Side-chain replacements in a minibinder against a Roseburia stage 0 sporulation protein A homolog

The target is the stage 0 sporulation protein A homolog from Roseburia.

Target sequence: MIENRISDRAKILLIDEDTSISYLIRRAMEKENYKIYIAGSGKQGMEMSTGVCPDLILMDNKFSDMEGITLIQWFREWTDCPIIILSERSSYLDKVEALYAGADDYMVKPFHEKELAARIFSALRRRISAGAHTYYEAGNLKVDFTKRQVLLGGTEVHFSPVEYRIIESLALNSGTVVTYQMLLEKIWGPYAEQNSRILRVNMTNIRKKIESSPLEPEYITTIPRVGYRMLESQAEKGGMQMLENQTGRNMKVMEGQNIRNGIRMMA

Starting sequence of the 70-residue minibinder: DEEILRALEEAFEKFRASDGSKEAAAQFREEMVKAFFSKGGDVNSEVFLAQLRMMREARELYEARQRARQ

Predicted structure:
């Protein structure tokens, strides 16, 4: 199963010898409620990765103790987690070489913190989407995760950025209770306790936009003192659960039919 | 280099003899990295290429065992 549920902070391993960049990135990632681990060399990156099992790797493409290509190749022998290169080198050839070695993205230093955050989110979302539908759908409500768009009865409904992050988090976890604390931390990071009123206001606004009656909600149920639960998605899953075993599936009616159920684990 | 290779092979055989769990695979990876660097391994050496091959082979073995459990 994918580890990016709101209650499980995504673990990011940063491998970079520049301590000033490392401090900058740590602050940026903690604002986004990620758990960050920092290695100052390629060797340390290898050592830390085996214990941390990161959800995403940020790394330079050059270290004093090894080439970045070597490290990418080493990771790809045992993990398929997203790798984003952060490098001072901007040449087309450097980008192509890293991507062919197995990196998923390449950013050039200096970078903007919001751009880095967006690329990390996108990479983590693509990993989730490979195991799930690209949209949520229930009743007349559809949330398109790729376009970041909410439709009610086929008509687009405008959501502010915060409103969208809230509904996206609930929709990605549909059918499961998402606690107030998990939402607060996901949306506003670890210093979020003062935003509980703001969460409530945003939820009221969301409900005004998608529910026929706020007193009898169809899509988003409040679980008193605990959190919220979004109505379970009716979208068909394309092999989520996925690919824990597929052609040999199983079953009676679907026996022999359809479904790849094996999720790749680590090797 | 011979000493490093022996240590890598020991870690791999320990994993092969294990229950094939996720925890055993993680321990294998830790032992491989430790064995390589604690003895001064050079990532530009033939021994590092052997490590890469063992990591790939262990991953394939792990995946095969997971399929068999299903």
């Amino acid at each position: 199963m994918i580890e990016n549920r709101i209650s499980d902070r995504a673990k990011i391993l940063l491998i970079d010898e520049d301590t000033s960049i490392s401090y900058l990135i740590r602050r940026a990632m903690e604002k986004e409620n990620y758990k960050i681990y920092i290695a100052g060399s390629g060797k340390q990156g290898m050592e830390m990765s085996t214990g941390v099992c990161p959800d995403l790797i940020l790394m330079d493409n050059k270290f004093s103790d090894m080439e970045g290509i070597t490290l990418i190749q080493w990771f790809r022998e045992w993990t398929d987690c997203p790798i984003i290169i952060l490098s001072e080198r901007s040449s087309y050839l450097d980008k192509v070489e890293a991507l062919y070695a197995g990196a998923d993205d390449y950013m050039v230093k200096p970078f903007h913190e919001k751009e880095l955050a967006a690329r990390i989110f996108s990479a983590l979302r693509r990993r989730i989407s490979a195991g799930a539908h690209t949209y949520y759908e229930a009743g007349n409500l559809k949330v398109d995760f790729t376009k970041r768009q909410v439709l009610l009865g086929g008509t687009e409904v405008h959501f502010s950025p915060v409103e969208y992050r809230i509904i996206e988090s609930l929709a990605l976890n549909s059918g499961t209770v998402v606690t107030y604390q998990m939402l607060l931390e996901k949306i506003w990071g670890p210093y979020a306790e003062q935003n509980s009123r703001i969460l409530r206001v945003n939820m009221t606004n969301i409900r005004k936009k998608i529910e026929s009656s706020p007193l009898e909600p169809e899509y988003i149920t409040t679980i008193p003192r605990v959190g919220y639960r979004m109505l379970e998605s009716q979208a068909e899953k394309g092999g989520m659960q996925m690919l824990e075993n597929q052609t040999g599936r199983n079953m009676k009616v679907m026996e022999g039919q359809n479904i790849r159920n094996g999720i790749r684990m680590m090797a | 280099d011979e000493e490093i290779l022996r240590a890598l092979e020991e870690a791999f055989e320990k994993f092969r003899a294990s229950d094939g769990s996720k925890e055993a695979a993680a321990q294998f990876r830790e032992e491989m990295v430790k064995a390589f660097f604690s003895k001064g391994g050079d990532v530009n050496s033939e021994v590092f290429l052997a490590q890469l091959r063992m990591m790939r082979e262990a991953r394939e073995l792990y995946e095969a065992r997971q399929r068999a459990r299903q």

All structures and outcomes described here are computed, and none rests on a binding measurement.

The first mutant, Phe48→Lys, comes out far behind the starting design in the prediction. Phe48, on the binder's third helix, lies against Met46, Thr70 and Trp74 of the target, whereas the lysine mutant cannot be placed reliably. The cost of burying a charged amine among these largely nonpolar side chains is a likely cause.

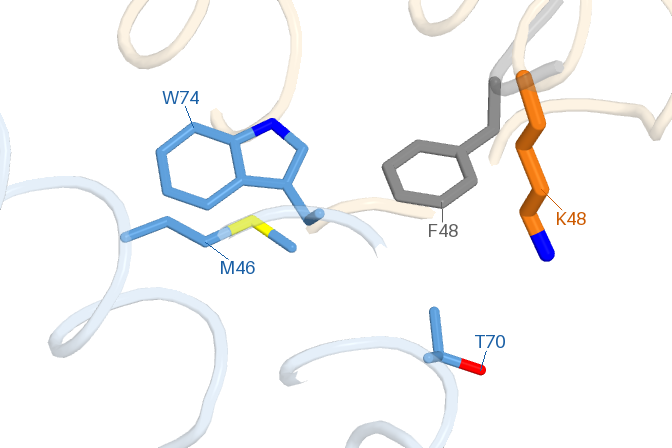
Phe48→Lys laid onto the earlier pose, with the old side chain in gray, the new in orange, and target Met46, Thr70 and Trp74 in blue. Here and below, any dashes link polar atoms that lie close in one sampled model; the text follows the consensus of the predictions, so the two can differ.

Phe37→Gln also falls far behind the starting design. From the second helix, Phe37 rests on target Lys43 and Met46; with glutamine, no dependable complex emerges. A polar amide is presumably a poor substitute for a ring that can cover methionine and the hydrocarbon stem of lysine.

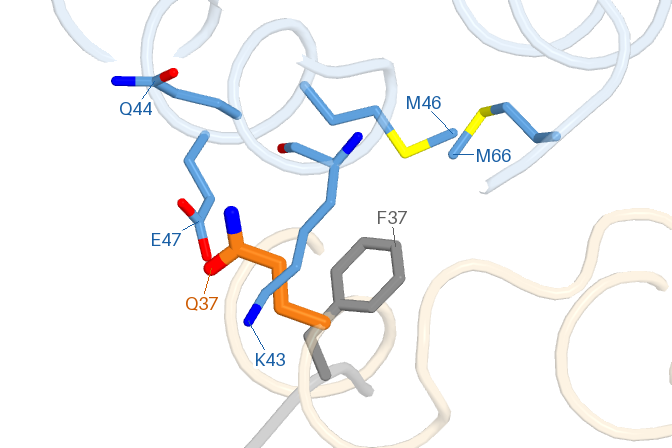
Phe37→Gln overlaid on the earlier pose, near target Lys43, Met46 and Met66.

The prediction puts Ala25→Gly/Val33→Asp far behind the starting design. Both positions belong to the second helix, where Ala25 has no consistent target contact and Val33 meets target Met46, Glu47 and Trp74. The mutant's placement is uncertain. Aspartate may resist burial and repel Glu47, but glycine can also loosen a helix, and their effects cannot be separated.

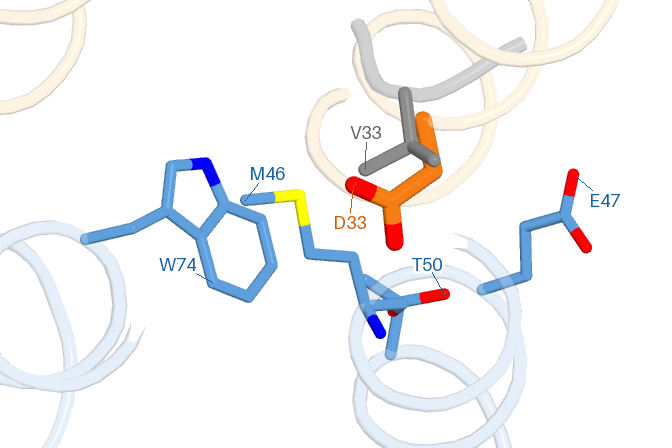
Val33→Asp overlaid on the earlier pose, among target Met46, Glu47, Thr50 and Trp74.

With Phe48→Leu, the binder again comes out far behind the starting design. No convincing arrangement takes the place of the ring's contacts with target Met46, Thr70 and Trp74. Since leucine is nonpolar too, hydrophobicity alone seems insufficient, and the size or flat face of phenylalanine probably matters.

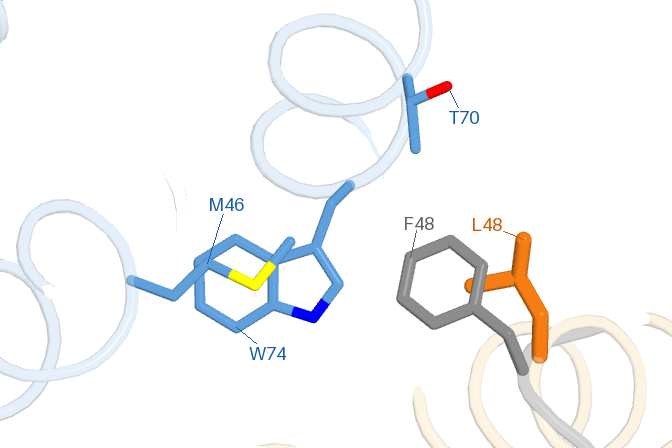
Phe48→Leu overlaid on the earlier pose, facing target Met46, Thr70 and Trp74.

Phe37→Trp comes out ahead in the prediction and becomes the current lead. Tryptophan keeps the contacts with target Lys43 and Met46 and also reaches target Met66, in a loop. Its larger ring system plausibly bridges the methionines, whose flexible, sulfur-containing side chains fit well against aromatic faces.

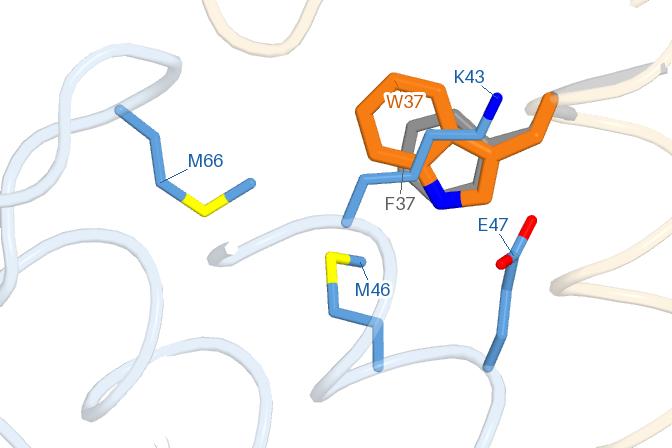
Phe37→Trp with the old binder laid onto the new pose, beside target Lys43, Met46 and Met66.

Made on the Trp37 design, Arg59→Tyr lands far behind it in the prediction. Arg59, on the third helix, lies against target Trp78, and the tyrosine mutant has no well-defined position on the target. In this sequence, a rigid ring may be unable to follow the path of the flexible arginine, whose positive charge also suits an aromatic partner.

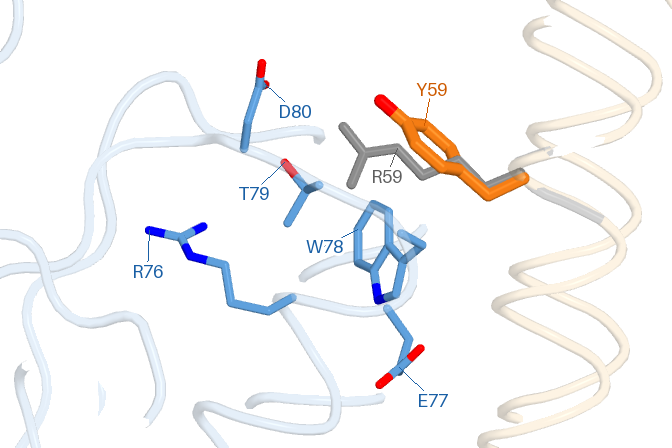
Arg59→Tyr overlaid on the earlier pose, alongside target Arg76 through Asp80.

Gln51→His/Leu52→Met comes out far ahead in the prediction, and both third-helix replacements join Trp37 in the current lead. His51 preserves the hydrogen bond that glutamine makes to target Trp74. Met52 retains leucine's contacts with target Trp74 and Glu77 and extends to Gln73, while binder Tyr62 newly meets target Trp78. The longer methionine may cover more of the target helix, and histidine may hold the hydrogen bond more rigidly, but neither can be credited alone.

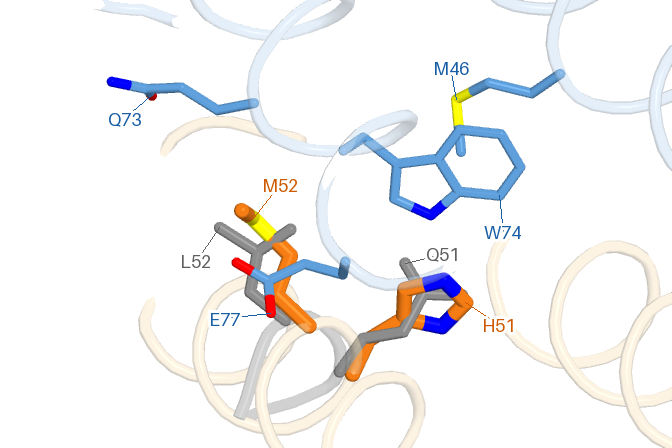
Gln51→His/Leu52→Met with target Met46, Gln73, Trp74 and Glu77.

Arg29→Ile/Trp37→Gln finishes far behind the current lead. Before the change, Arg29 on the second helix touches target Thr50 and Trp78, and Trp37 covers target Lys43, Met46 and Met66; afterward, the bound geometry is unresolved. The earlier result for glutamine at position 37 suggests that losing the ring could suffice, which leaves the effect of isoleucine unknown.

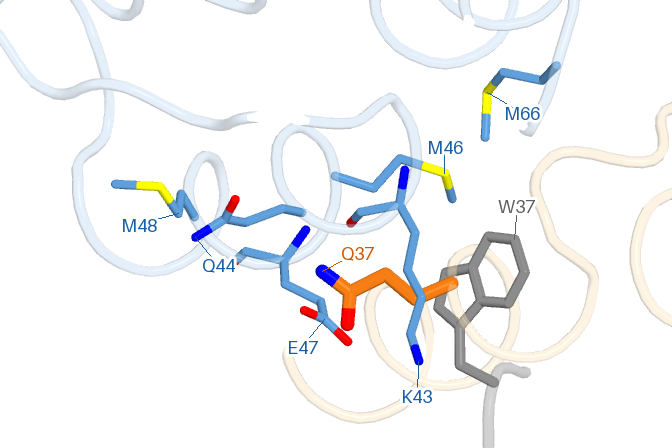
Trp37→Gln overlaid on the earlier pose, near target Lys43, Met46 and Met66.

Val33→Ile leaves the binder far behind the current lead in the prediction. Isoleucine keeps valine's contacts with target Glu47 and Trp74 but loses Met46, which binder Phe48 now touches. The space may be too tight for an extra carbon, so that even this conservative replacement rearranges the local packing.

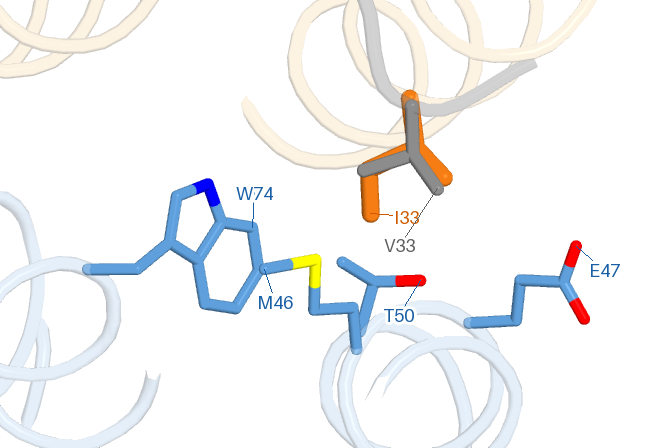
Val33→Ile among target Met46, Glu47, Thr50 and Trp74.

The mutant Arg29→Phe/Val43→Ser comes out far behind as well. It alters both the arginine lying on target Thr50 and Trp78 and the binder loop valine that meets target Met66 and Thr70, and it yields no trustworthy complex. Serine offers less nonpolar surface, and phenylalanine lacks arginine's charge and flexibility; either or both could be responsible.

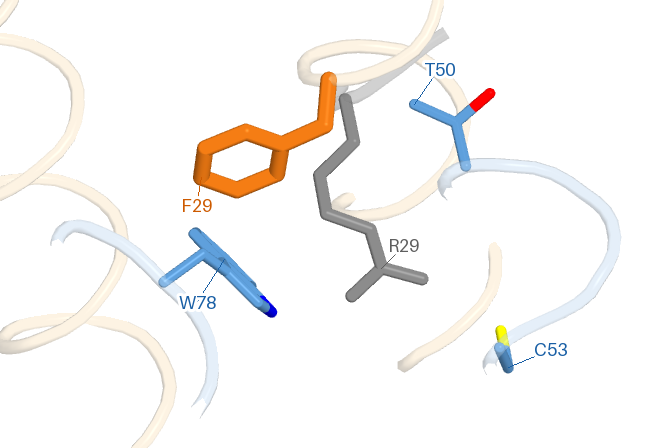
Arg29→Phe overlaid on the earlier pose, by target Thr50, Cys53 and Trp78.

For Phe48→Ile, the predicted result is far behind the current lead. Phe48 here contacts target Thr70 and Trp74, while the isoleucine mutant finds no reliable placement. Together with the leucine result, this suggests that a branched aliphatic side chain cannot reproduce the fit of an aromatic ring beside Trp74.

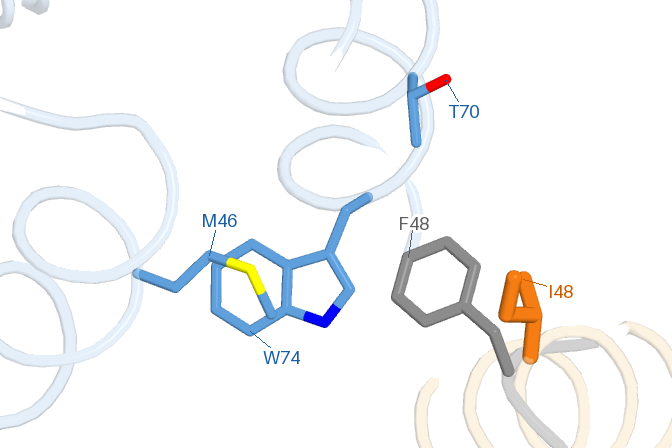
Phe48→Ile overlaid on the earlier pose, facing target Met46, Thr70 and Trp74.

Arg59→Glu drops far behind in the prediction. In the current lead, Arg59 rests on target Trp78, donates a hydrogen bond to its backbone and forms a salt bridge with target Asp80. Glutamate, which leaves the complex poorly defined, can supply neither polar interaction and would probably repel Asp80.

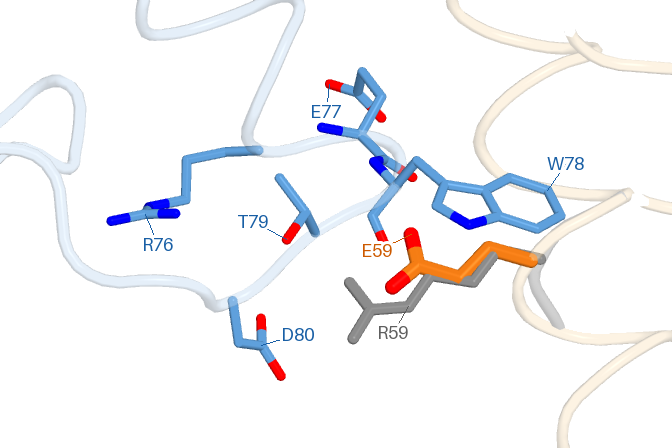
Arg59→Glu overlaid on the earlier pose, near target Trp78, Thr79 and Asp80.

Arg59→Met likewise comes out far behind the current lead. Methionine is long and flexible and avoids a charge clash, yet it gives no credible bound structure. Repulsion is therefore unlikely to be the whole explanation for glutamate, and arginine's polar links to target Trp78 and Asp80 appear to help hold this arrangement.

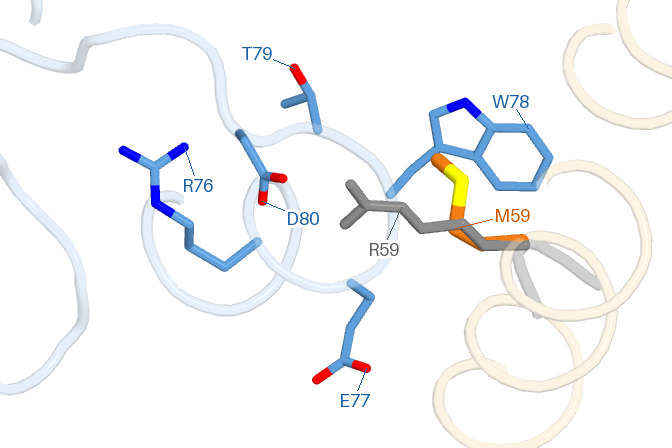
Arg59→Met overlaid on the earlier pose, near target Trp78, Thr79 and Asp80.

Arg59→Tyr, now made with His51 and Met52 present, comes out about level with the current lead and is not carried forward. Tyrosine stays against target Trp78 without the backbone hydrogen bond or the salt bridge. The binder shifts, bringing its Met55 onto target Trp74 and taking its Ala25, Phe28 and Tyr62 off Trp78. The contrast with the earlier tyrosine mutant suggests that a better-anchored third helix lets aromatic packing stand in for arginine's interactions.

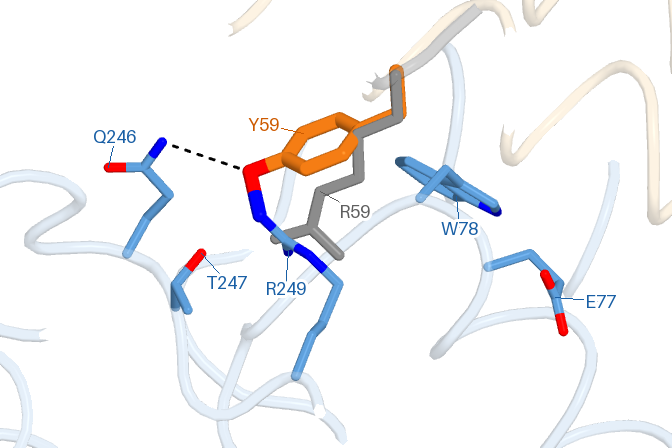
Arg59→Tyr with the old binder laid onto the new pose, showing target Glu77, Trp78, Gln246, Thr247 and Arg249.

The prediction places Glu30→His/Trp37→Tyr far behind the current lead. Glu30, on the second helix, only grazes target Thr50, whereas Trp37 spans target Lys43, Met46 and Met66. The mutant's contacts cannot be assigned with confidence. Tyrosine's smaller ring and polar hydroxyl may suit the methionines poorly, although histidine could also contribute.

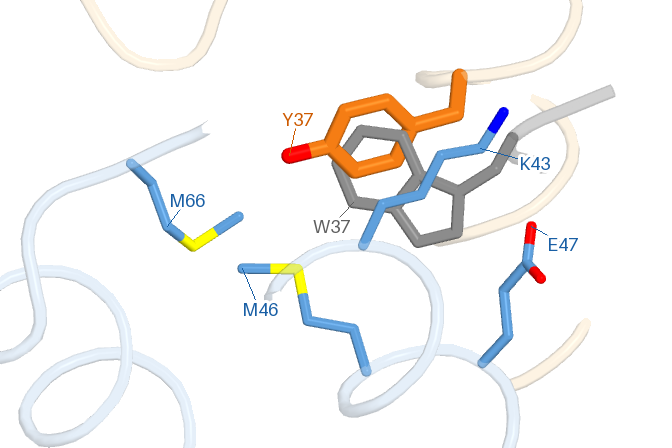
Trp37→Tyr with target Lys43, Met46, Glu47 and Met66.

Glu30→Gln comes out ahead in the prediction and is kept in the current lead. Where glutamate hardly reaches target Thr50, glutamine settles against it and hydrogen-bonds to its backbone. Binder Met55 gains contact with target Trp74, while binder Ala25, Phe28 and Tyr62 leave target Trp78. The benefit plausibly comes from the amide, which can donate a hydrogen bond to a backbone carbonyl as a carboxylate cannot.

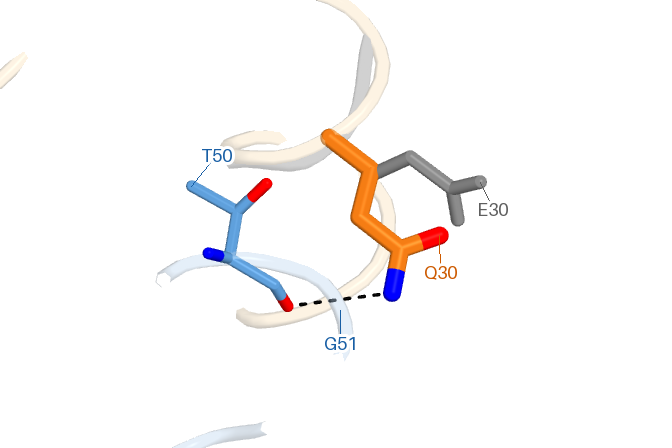
Glu30→Gln with the old binder laid onto the new pose, beside target Thr50 and Gly51.

Lys22→Arg/Arg29→Asn comes out behind the current lead. Position 22, on the second helix, makes no lasting target contact with either side chain. Asn29 still touches target Thr50 but loses Trp78, the binder moves, and its Met55 parts from target Trp74. Asparagine is probably too short to bridge Thr50 and Trp78, though an indirect effect of Arg22 cannot be excluded.

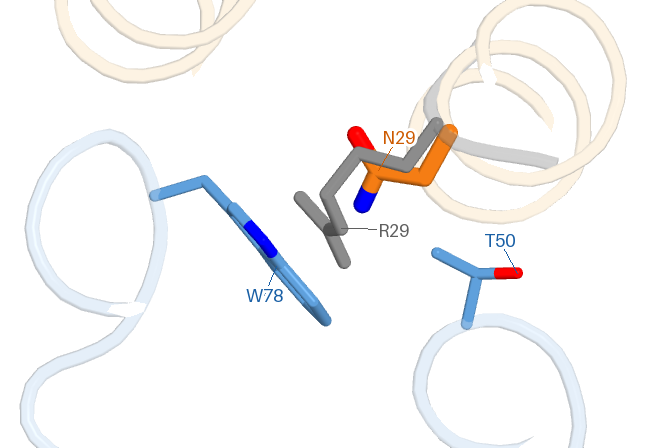
Arg29→Asn with target Thr50 and Trp78.

The best design overall carries Glu30→Gln/Phe37→Trp/Gln51→His/Leu52→Met. It comes out far ahead of the starting design in the prediction, and its interface is modelled with confidence.

Final sequence: DEEILRALEEAFEKFRASDGSKEAAAQFRQEMVKAFWSKGGDVNSEVFLAHMRMMREARELYEARQRARQ

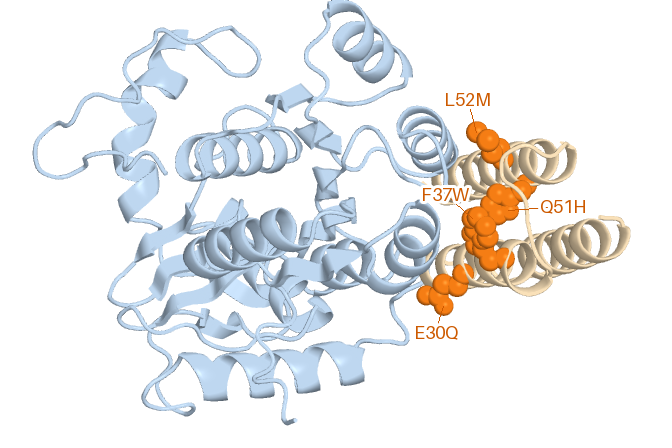
The final complex, with the target in pale blue, the binder in pale orange and side chains that differ from the start as orange spheres.

Against this target, the predictions favor a closely fitted nonpolar core presented by the binder's second and third helices. It comprises phenylalanine at binder position 48 against target Thr70 and Trp74, tryptophan at 37 across target Lys43, Met46 and Met66, and a compact valine at 33 between target Met46, Glu47 and Trp74. Binder His51 and Met52 are favored as a pair, supplying a hydrogen bond and flexible packing around target Trp74. Binder Val43 on target Met66 and binder Met55 on target Trp74 and Trp78 extend this surface, although neither is tested alone.

Around the core, the predictions favor long polar side chains: glutamine at binder position 30 for the backbone of target Thr50, arginine at 29 to span target Thr50 and Trp78, and arginine at 59 to lie on target Trp78 and Thr79 and pair with Asp80. Binder Arg56, never varied, forms a salt bridge with target Glu77. The predictions disfavor lysine or branched aliphatic residues at binder position 48, glutamine at 37, extra bulk at 33, and glutamate or methionine at 59, where tyrosine is tolerated only with His51 and Met52 in place.